Researcher: The target is the DUF4307 domain-containing protein from Janibacter, and the binder is a minibinder of 86 residues.

Target sequence: MTSGAPQTEPDWDPEREEAQAEAHPDRGRRLWWGIGGLLVAVAAAMTIWYGVSATQGAVTSTDIGFERNGEREIVMIFDVTRPTGTALTCTVTAMDGNYARVGTKRQSVPASEESTTRVRSAVRTTTTAVTATVADCAAVD

Starting binder: NHEEEDLLELVSDVEEVVEEMMKKAERRPSRAERLAILAEAMEQAEEFAYHILREARKLGDPELIREIRSRFEKLAIKILERIAAQ

Predicted starting complex, target first:
């Protein structure tokens, strides 16, 4: 007979239960999350401190889309975010279906009171482009 | 001709981008970074020169072809001079 113990109390050896509780994944996972959170925080802090390694200020661009305009032109649509009063120069590149560069352009973005500006940049191409992207943006001297 | 004008404008666009790349290279403190950017500028100049001249030959205007080739040759020399000065 399972004498009273399923008895279970034998299966509940205090040392065994204690070890199981200590090995409970939530506890070990909290420590791991703490280390991961610290690493992310350090990476974020370093990004903030070195985010302007090009000394161009905090500048980001987000590709919104593109529109083909005829056989030899593509219009790149993108958002730039920069400190207010900062003028930018962005390089826009157009590519064909083989990822070959078929057009490129230096696009000026004027300073603005708004930190985010949507830009439409018409890029001439040697042949039909299938996509375009912003290769780089930097603050003007 | 509209197509001819478009090709010349594209050459101007490429020249401006390459000039910006050379300016950006000057701002890098590392010689390796400066040379990497200049090498990329040469690669892009060569890639665009090939494709633009190919399109210009389809138009069949020898003066256009000569002009485009001359502009890319000058651009390549400028890049090479910057590479040599590093």
């Amino acid at each position: 007979m399972t004498s009273g113990a399923p008895q279970t109390e034998p299966d509940w050896d205090p040392e065994r239960e204690e070890a199981q509780a200590e090995a409970h994944p939530d506890r070990g996972r909290r420590l791991w999350w703490g280390i991961g959170g610290l690493l992310v925080a350090v990476a974020a802090a370093m990004t903030i401190w070195y985010g302007v390694s090009a000394t161009q200020g905090a500048v980001t661009s987000t590709d919104i889309g593109f529109e083909r305009n005829g056989e030899r032109e593509i219009v790149m649509i993108f958002d730039v975010t920069r400190p207010t009063g900062t003028a930018l120069t962005c390089t826009v590149t157009a590519m064909d279906g083989n990822y070959a560069r078929v057009g490129t352009k230096r696009q000026s973005v004027p300073a603005s009171e708004e930190s985010t500006t949507r830009v439409r940049s018409a890029v001439r191409t040697t042949t039909t482009a299938v996509t375009a992207t912003v290769a780089d943006c930097a603050a003007v001297d | 001709n509209h197509e001819e004008e478009d090709l010349l404008e594209l050459v101007s666009d490429v020249e401006e981008v390459v000039e910006e790349m050379m300016k950006k290279a000057e701002r890098r403190p590392s010689r390796a970074e400066r040379l990497a950017i200049l090498a990329e500028a040469m690669e892009q100049a060569e890639e665009f020169a090939y494709h633009i001249l190919r399109e210009a030959r389809k138009l069949g205007d020898p003066e256009l072809i000569r002009e485009i080739r001359s502009r890319f040759e000058k651009l390549a020399i400028k890049i090479l001079e910057r590479i040599a000065a590093q």

Modeller: Every structure and every binding effect we discuss is computed by a model; none of it is an experimental finding.

Researcher: The first mutant is Q44T/E47D/I52G/E55L, all on the binder's helix 2. Q44 packs against the target's R101. E47 forms a salt bridge with R101 and hydrogen-bonds to its backbone. I52 only grazes the target's T126, while E55 packs on T126 and forms a salt bridge with R72. Hypothetically, would these four replacements make the binder worse at binding the target or better?

Modeller: Worse, by the prediction, so the starting design remains the best. T44 gains a hydrogen bond to R101 and D47 keeps its salt bridge, but D47 loses the backbone hydrogen bond. L55 still packs on R72 and T126, without any charge to offer R72. That lost charge pairing may contribute, though four changes made together can't be separated.

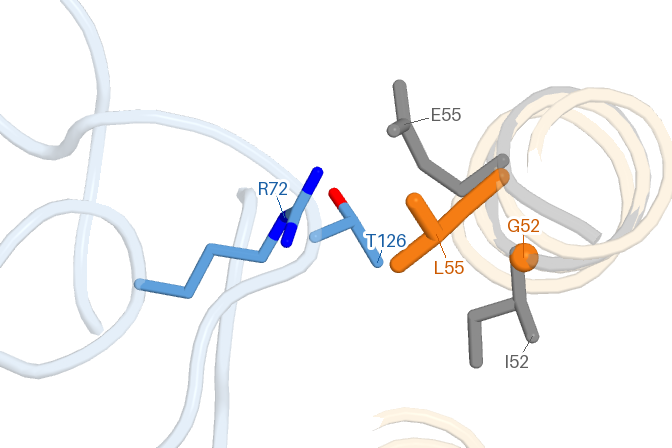
Close-up of I52G and E55L, with the old side chains in gray, the new ones in orange, and the target's R72 and T126 in blue. Only one of the repeated predictions is pictured each time, with dashes for its possible hydrogen bonds; some don't hold up in repeat predictions, and the text doesn't count them.

Researcher: Next is V14L, on helix 1. V14 makes only slight contact with the target's T104. What happens to binding in the V14L variant?

Modeller: It likely goes down, and by a lot; V14 stays. The model can't place this mutant on the target with confidence, so there are no new contacts to read. Leucine is just as greasy as valine but larger, so my inference is that the extra bulk is hard to fit here.

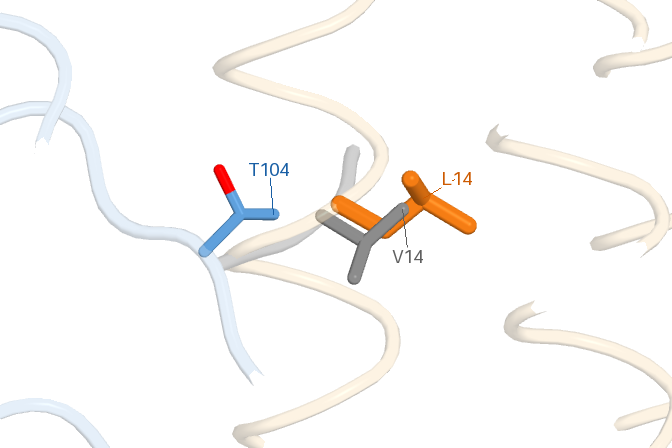
Close-up of V14L beside the target's T104.

Researcher: Now E9D, also on helix 1. E9 packs against the target's R124. How would E9D change the interaction with the target?

Modeller: It likely wouldn't change it, so the replacement isn't carried forward. D9 packs on R124 just as E9 does. Both side chains carry a negative charge, which probably suits the positive R124 about equally well, despite aspartate being shorter.

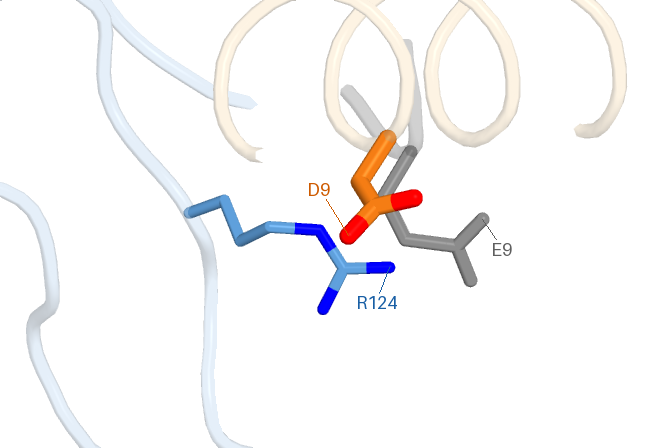
Close-up of E9D beside the target's R124.

Researcher: Further along helix 1, E20 forms a salt bridge with the target's R106. Hypothetically, would E20I make this binder worse at binding the target or better?

Modeller: Neither better nor worse, according to the prediction, and E20 is kept. I20 gives up the salt bridge but packs on R106 instead, while the neighbouring V17 loses its own packing on that arginine. Presumably the greasy contact makes up for the lost charge pair.

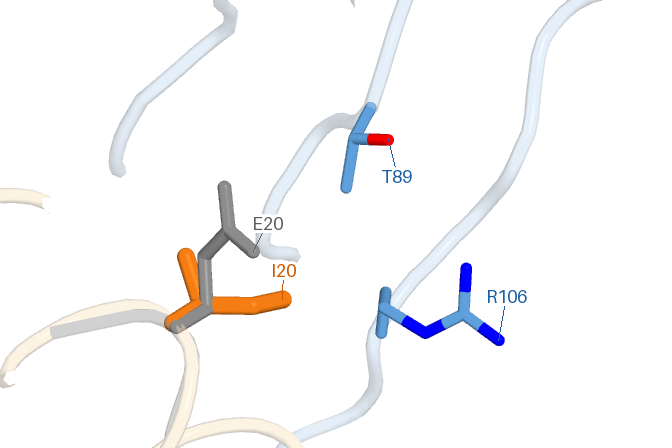
Close-up of E20I beside the target's T89 and R106.

Researcher: The next mutant is L10Q/R28I/E40Q/E55R. L10, on helix 1, packs on the target's R124, T125 and T126. R28 sits in a loop with no lasting contact. On helix 2, E40 forms a salt bridge with R101, and E55 pairs with R72 and packs on T126. What happens to binding in this variant?

Modeller: It likely goes down sharply, and the best design so far is still the starting one. No reliable pose emerges, so the new contacts are unknown. The mutant swaps a greasy residue for a polar one and removes two negative charges that face target arginines. Either could matter, but the predictions don't say which replacement does the damage.

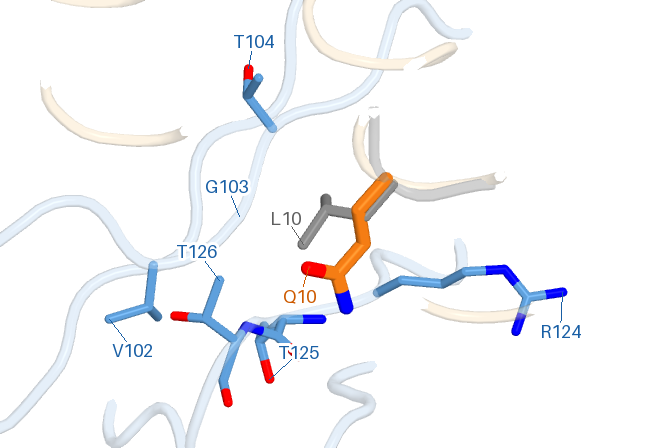
Close-up of L10Q, with the variant laid onto the earlier design's pose, near the target's V102, G103, T104, R124, T125 and T126.

Researcher: Take K24R, towards the end of helix 1. K24 forms a salt bridge with the target's D136. How would K24R change the interaction with the target?

Modeller: It would strengthen it, the model predicts, so K24R is carried forward into a new best design. R24 keeps the salt bridge with D136, adds a hydrogen bond to the backbone of T89 and packs on A138. The binder also shifts somewhat on the target. Arginine keeps lysine's positive charge but has a larger group for hydrogen bonding, which likely explains the added contacts.

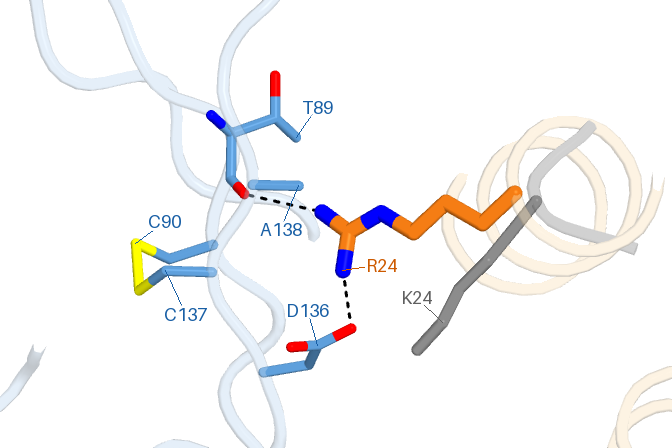
Close-up of K24R beside the target's T89, C90, D136, C137 and A138.

Researcher: On that design, consider E3Q/E9Q/L10T/F48P. E3 has no steady contact. E9 now forms a salt bridge with the target's R124 as well as packing on it, and L10 covers R124, T125 and T126. F48, on helix 2, packs on R101, V102, G103 and T104. Hypothetically, would this mutant be worse at binding the target or better?

Modeller: Far worse, as predicted, and the design with R24 stays the best. Again the model finds no pose it trusts. Two large greasy side chains that face the target are replaced by smaller ones, which is a plausible reason, but the four replacements can't be judged singly.

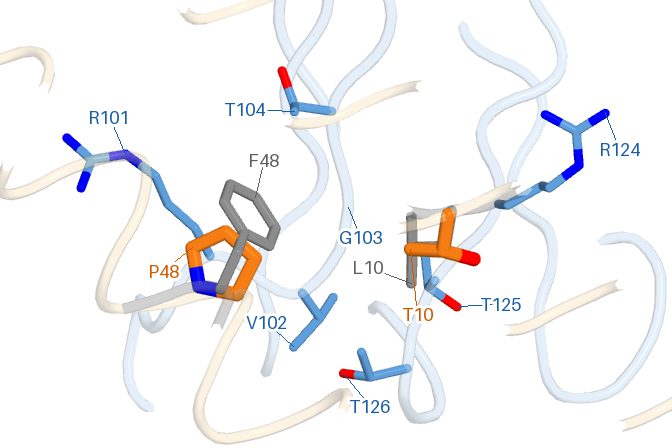
Close-up of L10T and F48P, with the variant laid onto the earlier design's pose, near the target's R101 to T104 and R124 to T126.

Researcher: Then E3N/D13S/K23P/R27P, all on helix 1. D13 forms a salt bridge with the target's R124, and R27 both packs on D141 and pairs with its charge. E3 and K23 have no steady contact. What happens to binding in this variant?

Modeller: It likely drops a long way, so none of the four is kept. S13 only brushes T104 and K105, and P27 touches nothing steadily. The pose moves: D6 and E20 pick up salt bridges with R124 and R106, but R24 loses its contacts with T89 and A138. Losing two charge pairs, at D13 and R27, probably hurts, and the two prolines may also disturb the helix.

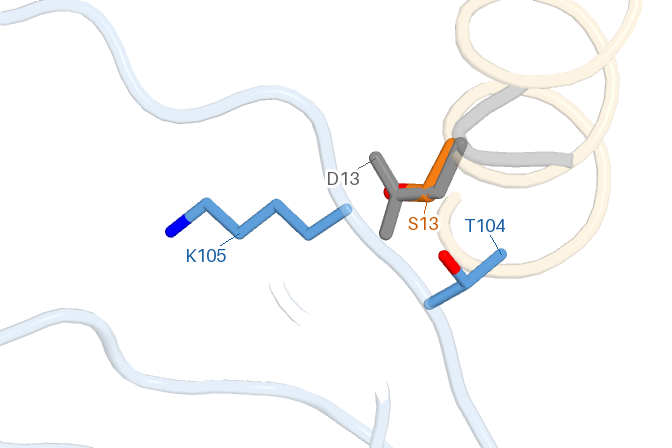
Close-up of D13S, with the old binder laid onto the new pose, beside the target's T104 and K105.

Researcher: V17, in the middle of helix 1, packs on the target's T91, T104, K105 and R106. How would V17P change the interaction with the target?

Modeller: It would weaken it severely, in the model's view, and V17 stays. The mutant has no dependable pose, so its contacts can't be described. Proline fits poorly in the middle of a helix, so the likely problem is the helix itself rather than the loss of one greasy contact.

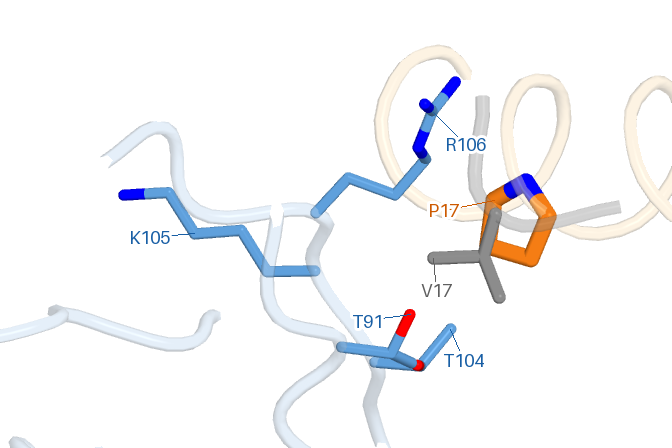
Close-up of V17P beside the target's T91, T104, K105 and R106.

Researcher: Back to helix 2, with F48 replaced alone. It still packs on the target's R101, V102, G103 and T104. Hypothetically, would F48T make this binder worse at binding the target or better?

Modeller: Much worse, the prediction says, so F48 is kept. T48 hardly reaches R101 and loses the other three residues. Q44 gains a hydrogen bond to T104, which evidently doesn't compensate. Threonine is smaller and more polar than phenylalanine, and probably leaves this patch poorly covered.

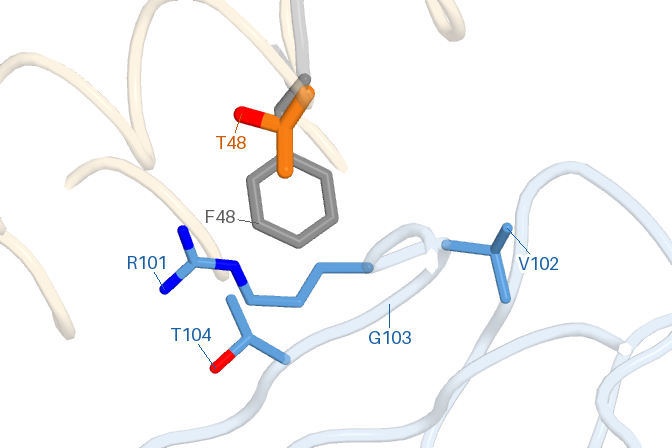
Close-up of F48T beside the target's R101, V102, G103 and T104.

Researcher: A39 is on helix 2 too, without a steady target contact. What happens to binding in the A39L variant?

Modeller: It likely stays put, and A39 remains in the best design so far. L39 makes no steady contact either. With nothing gained or lost at the interface, a flat result is unsurprising.

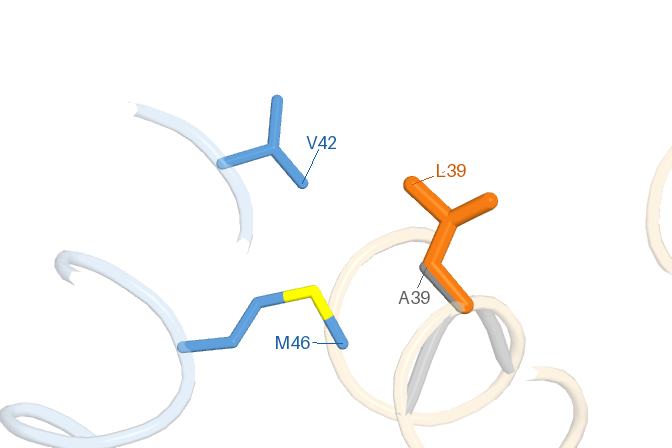
Close-up of A39L, with the old binder laid onto the new pose, near the target's V42 and M46.

Researcher: H51, on helix 2, lightly touches the target's A100, R101 and T126. How would H51S change the interaction with the target?

Modeller: It would strengthen it, by the model's estimate, and S51 joins R24 in a new best design. The contacts don't explain why: S51 only skims T126, and E47 loses its packing on R101 and its hydrogen bond to that residue's backbone.

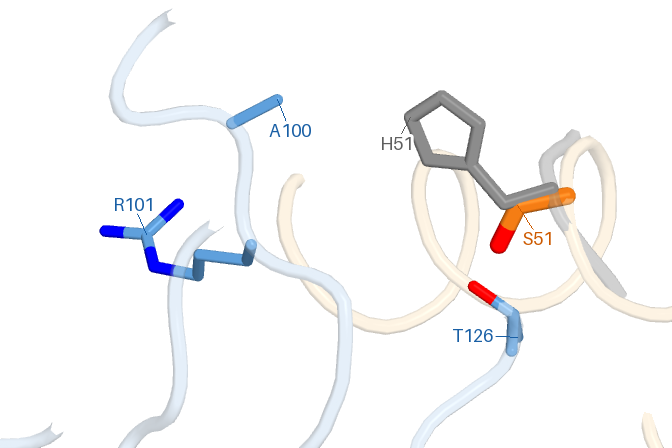
Close-up of H51S beside the target's A100, R101 and T126.

Researcher: Now D6L/E9G/Q44A/F48L. On helix 1, D6 lightly touches the target's R124, and E9 packs on R124 and forms a salt bridge with it. On helix 2, Q44 packs on R101, and F48 on R101, V102, G103 and T104. Hypothetically, would this mutant be worse at binding the target or better?

Modeller: Better, the model predicts, and all four replacements are carried forward. L6 packs on R72 and R124, and the backbone of G9 hydrogen-bonds to R124. A44 still packs on R101, and L48 holds the same four residues as F48. Elsewhere, E3 gains a salt bridge with R72, and E47 regains its hydrogen bond to the backbone of R101 and packs on A100. The added greasy contact from L6 may help, but the credit belongs to the group.

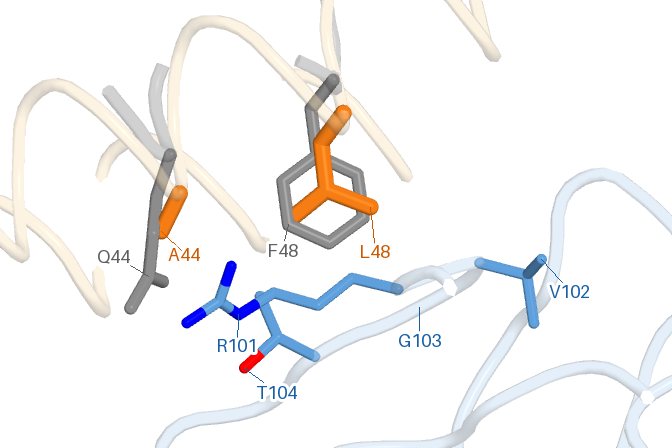
Close-up of Q44A and F48L beside the target's R101, V102, G103 and T104.

Researcher: L80 lies on helix 3, away from the target. What happens to binding in the L80M variant?

Modeller: It likely stays where it is, so L80 is kept. M80 doesn't touch the target either. R27 trades its salt bridge with D141 for a hydrogen bond to the backbone of V140, with no clear net effect. Both side chains at position 80 are greasy and similar in size, which fits the result.

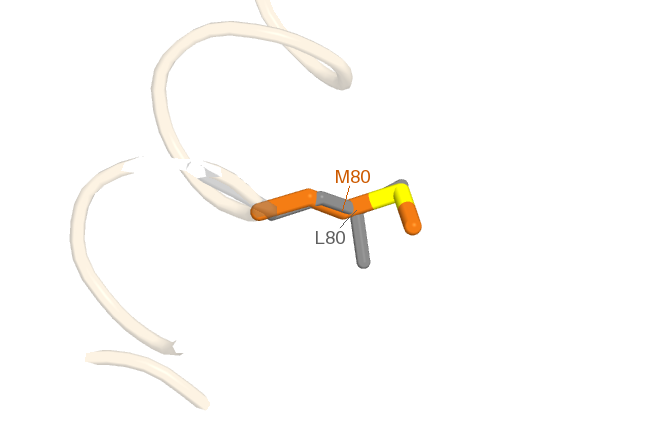
Close-up of L80M, with no target residue near enough to be drawn.

Researcher: E40, on helix 2, forms a salt bridge with the target's R101. How would E40R change the interaction with the target?

Modeller: It likely wouldn't change it, and E40 stays. R40 has no steady contact, as expected when a positive charge faces another. Since the prediction holds level, the E40 salt bridge seems to add little on its own, perhaps because E47 also pairs with R101.

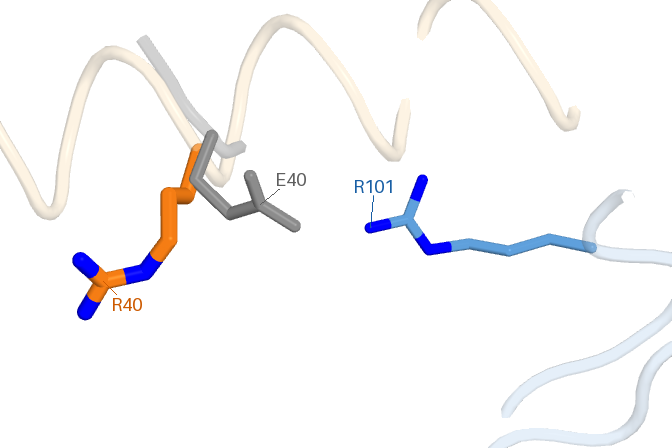
Close-up of E40R beside the target's R101.

Researcher: Return to E20, which in the best design so far packs on the target's T89 and R106. Hypothetically, would E20M make this binder worse at binding the target or better?

Modeller: Neither, on the model's evidence, so E20 remains. M20 packs on T91 and R106, and R24 gains a hydrogen bond to T89. As with isoleucine earlier, an uncharged greasy side chain seems to serve about as well as glutamate.

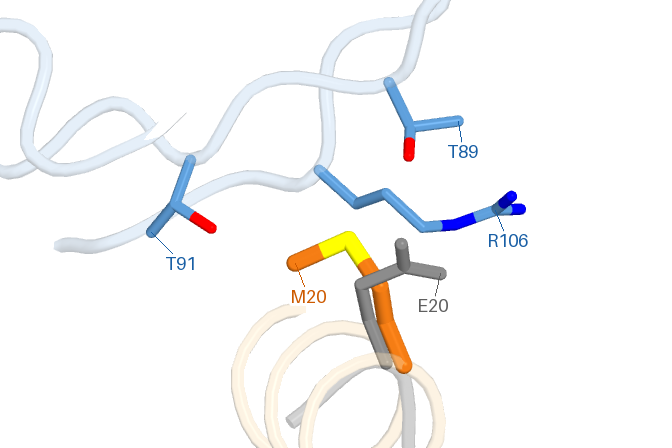
Close-up of E20M beside the target's T89, T91 and R106.

Researcher: And the opposite charge at the same place, E20R? What happens to binding in that variant?

Modeller: It likely falls steeply, and E20 is retained. R20 looks busy: it packs on T89 and R106, hydrogen-bonds to T91 and to the backbone of T89, and forms a salt bridge with D136. But R24 loses its backbone hydrogen bond to T89 and its packing on A138. The likely reason is crowded positive charge, with R20 close to both R24 and the target's R106.

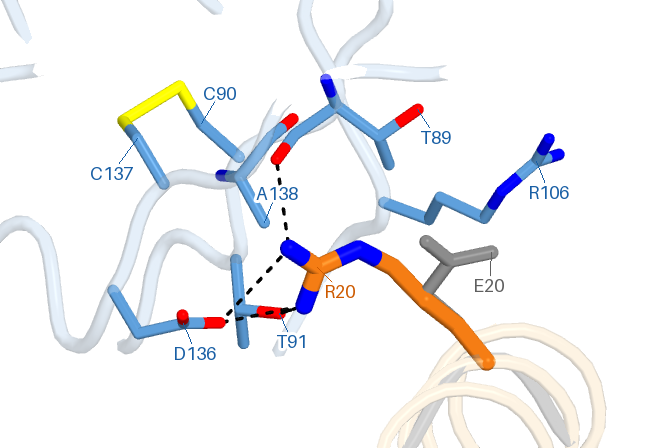
Close-up of E20R, with the old binder laid onto the new pose, near the target's T89, C90, T91, R106, D136, C137 and A138.

Researcher: L10 still packs on the target's R124, T125 and T126. How would L10H change the interaction with the target?

Modeller: It would weaken it greatly, according to the prediction, so L10 stays. H10 touches the same three residues, but L6 loses its packing on R72 and R124, and E47 its packing on A100. Histidine is more polar than leucine, which probably suits this greasy contact less well.

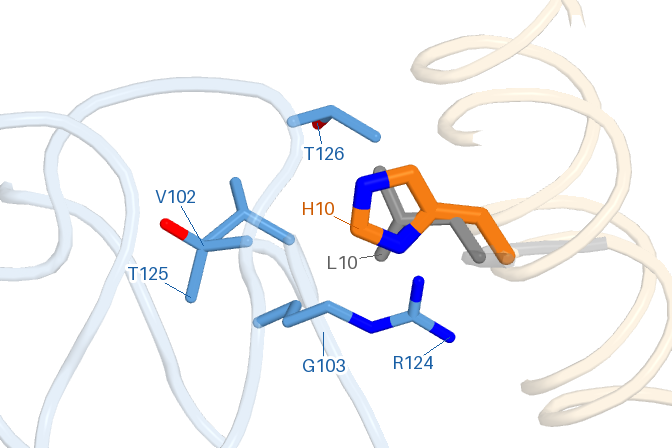
Close-up of L10H beside the target's V102, G103, R124, T125 and T126.

Researcher: Which design is the best overall, then?

Modeller: The one carrying D6L, E9G, K24R, Q44A, F48L and H51S, predicted to bind far better than the starting design.

Final binder: NHEEELLLGLVSDVEEVVEEMMKRAERRPSRAERLAILAEAMEAAEELAYSILREARKLGDPELIREIRSRFEKLAIKILERIAAQ

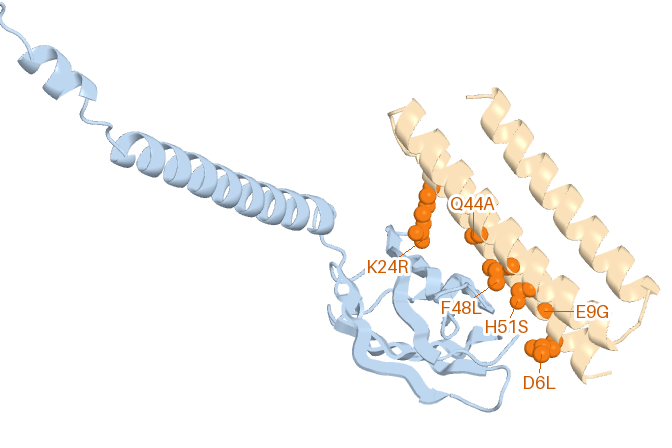
The whole final complex, with the target in pale blue, the binder in pale orange, and the side chains that differ from the start as orange spheres.

Researcher: What does this target want from a binder?

Modeller: The predictions favor greasy side chains at a few central positions, ringed by charges that match the target's. On helix 1, L10 should stay greasy, since histidine alone costs a great deal. V17 packs well, and proline there should be avoided. V14 doesn't tolerate leucine. On helix 2, position 48 needs a greasy side chain that covers R101 to T104: threonine fails, while leucine keeps the contacts within a successful group.

The target's many arginines favor acidic partners, but not equally everywhere. D13 pairs with R124, E47 with R101 and E55 with R72; their replacements appear only in losing groups, so their separate worth is unproven. E40 can be lost without a predicted penalty. Position 9 accepts aspartate, and glycine within the successful group. Position 20 accepts glutamate, isoleucine or methionine, but not arginine.

Positive charge belongs at position 24, where arginine reaches D136 and T89 and is predicted to beat lysine. R27 pairs with D141, though its own value is untested. Serine is preferred to histidine at position 51, for reasons the contacts leave open.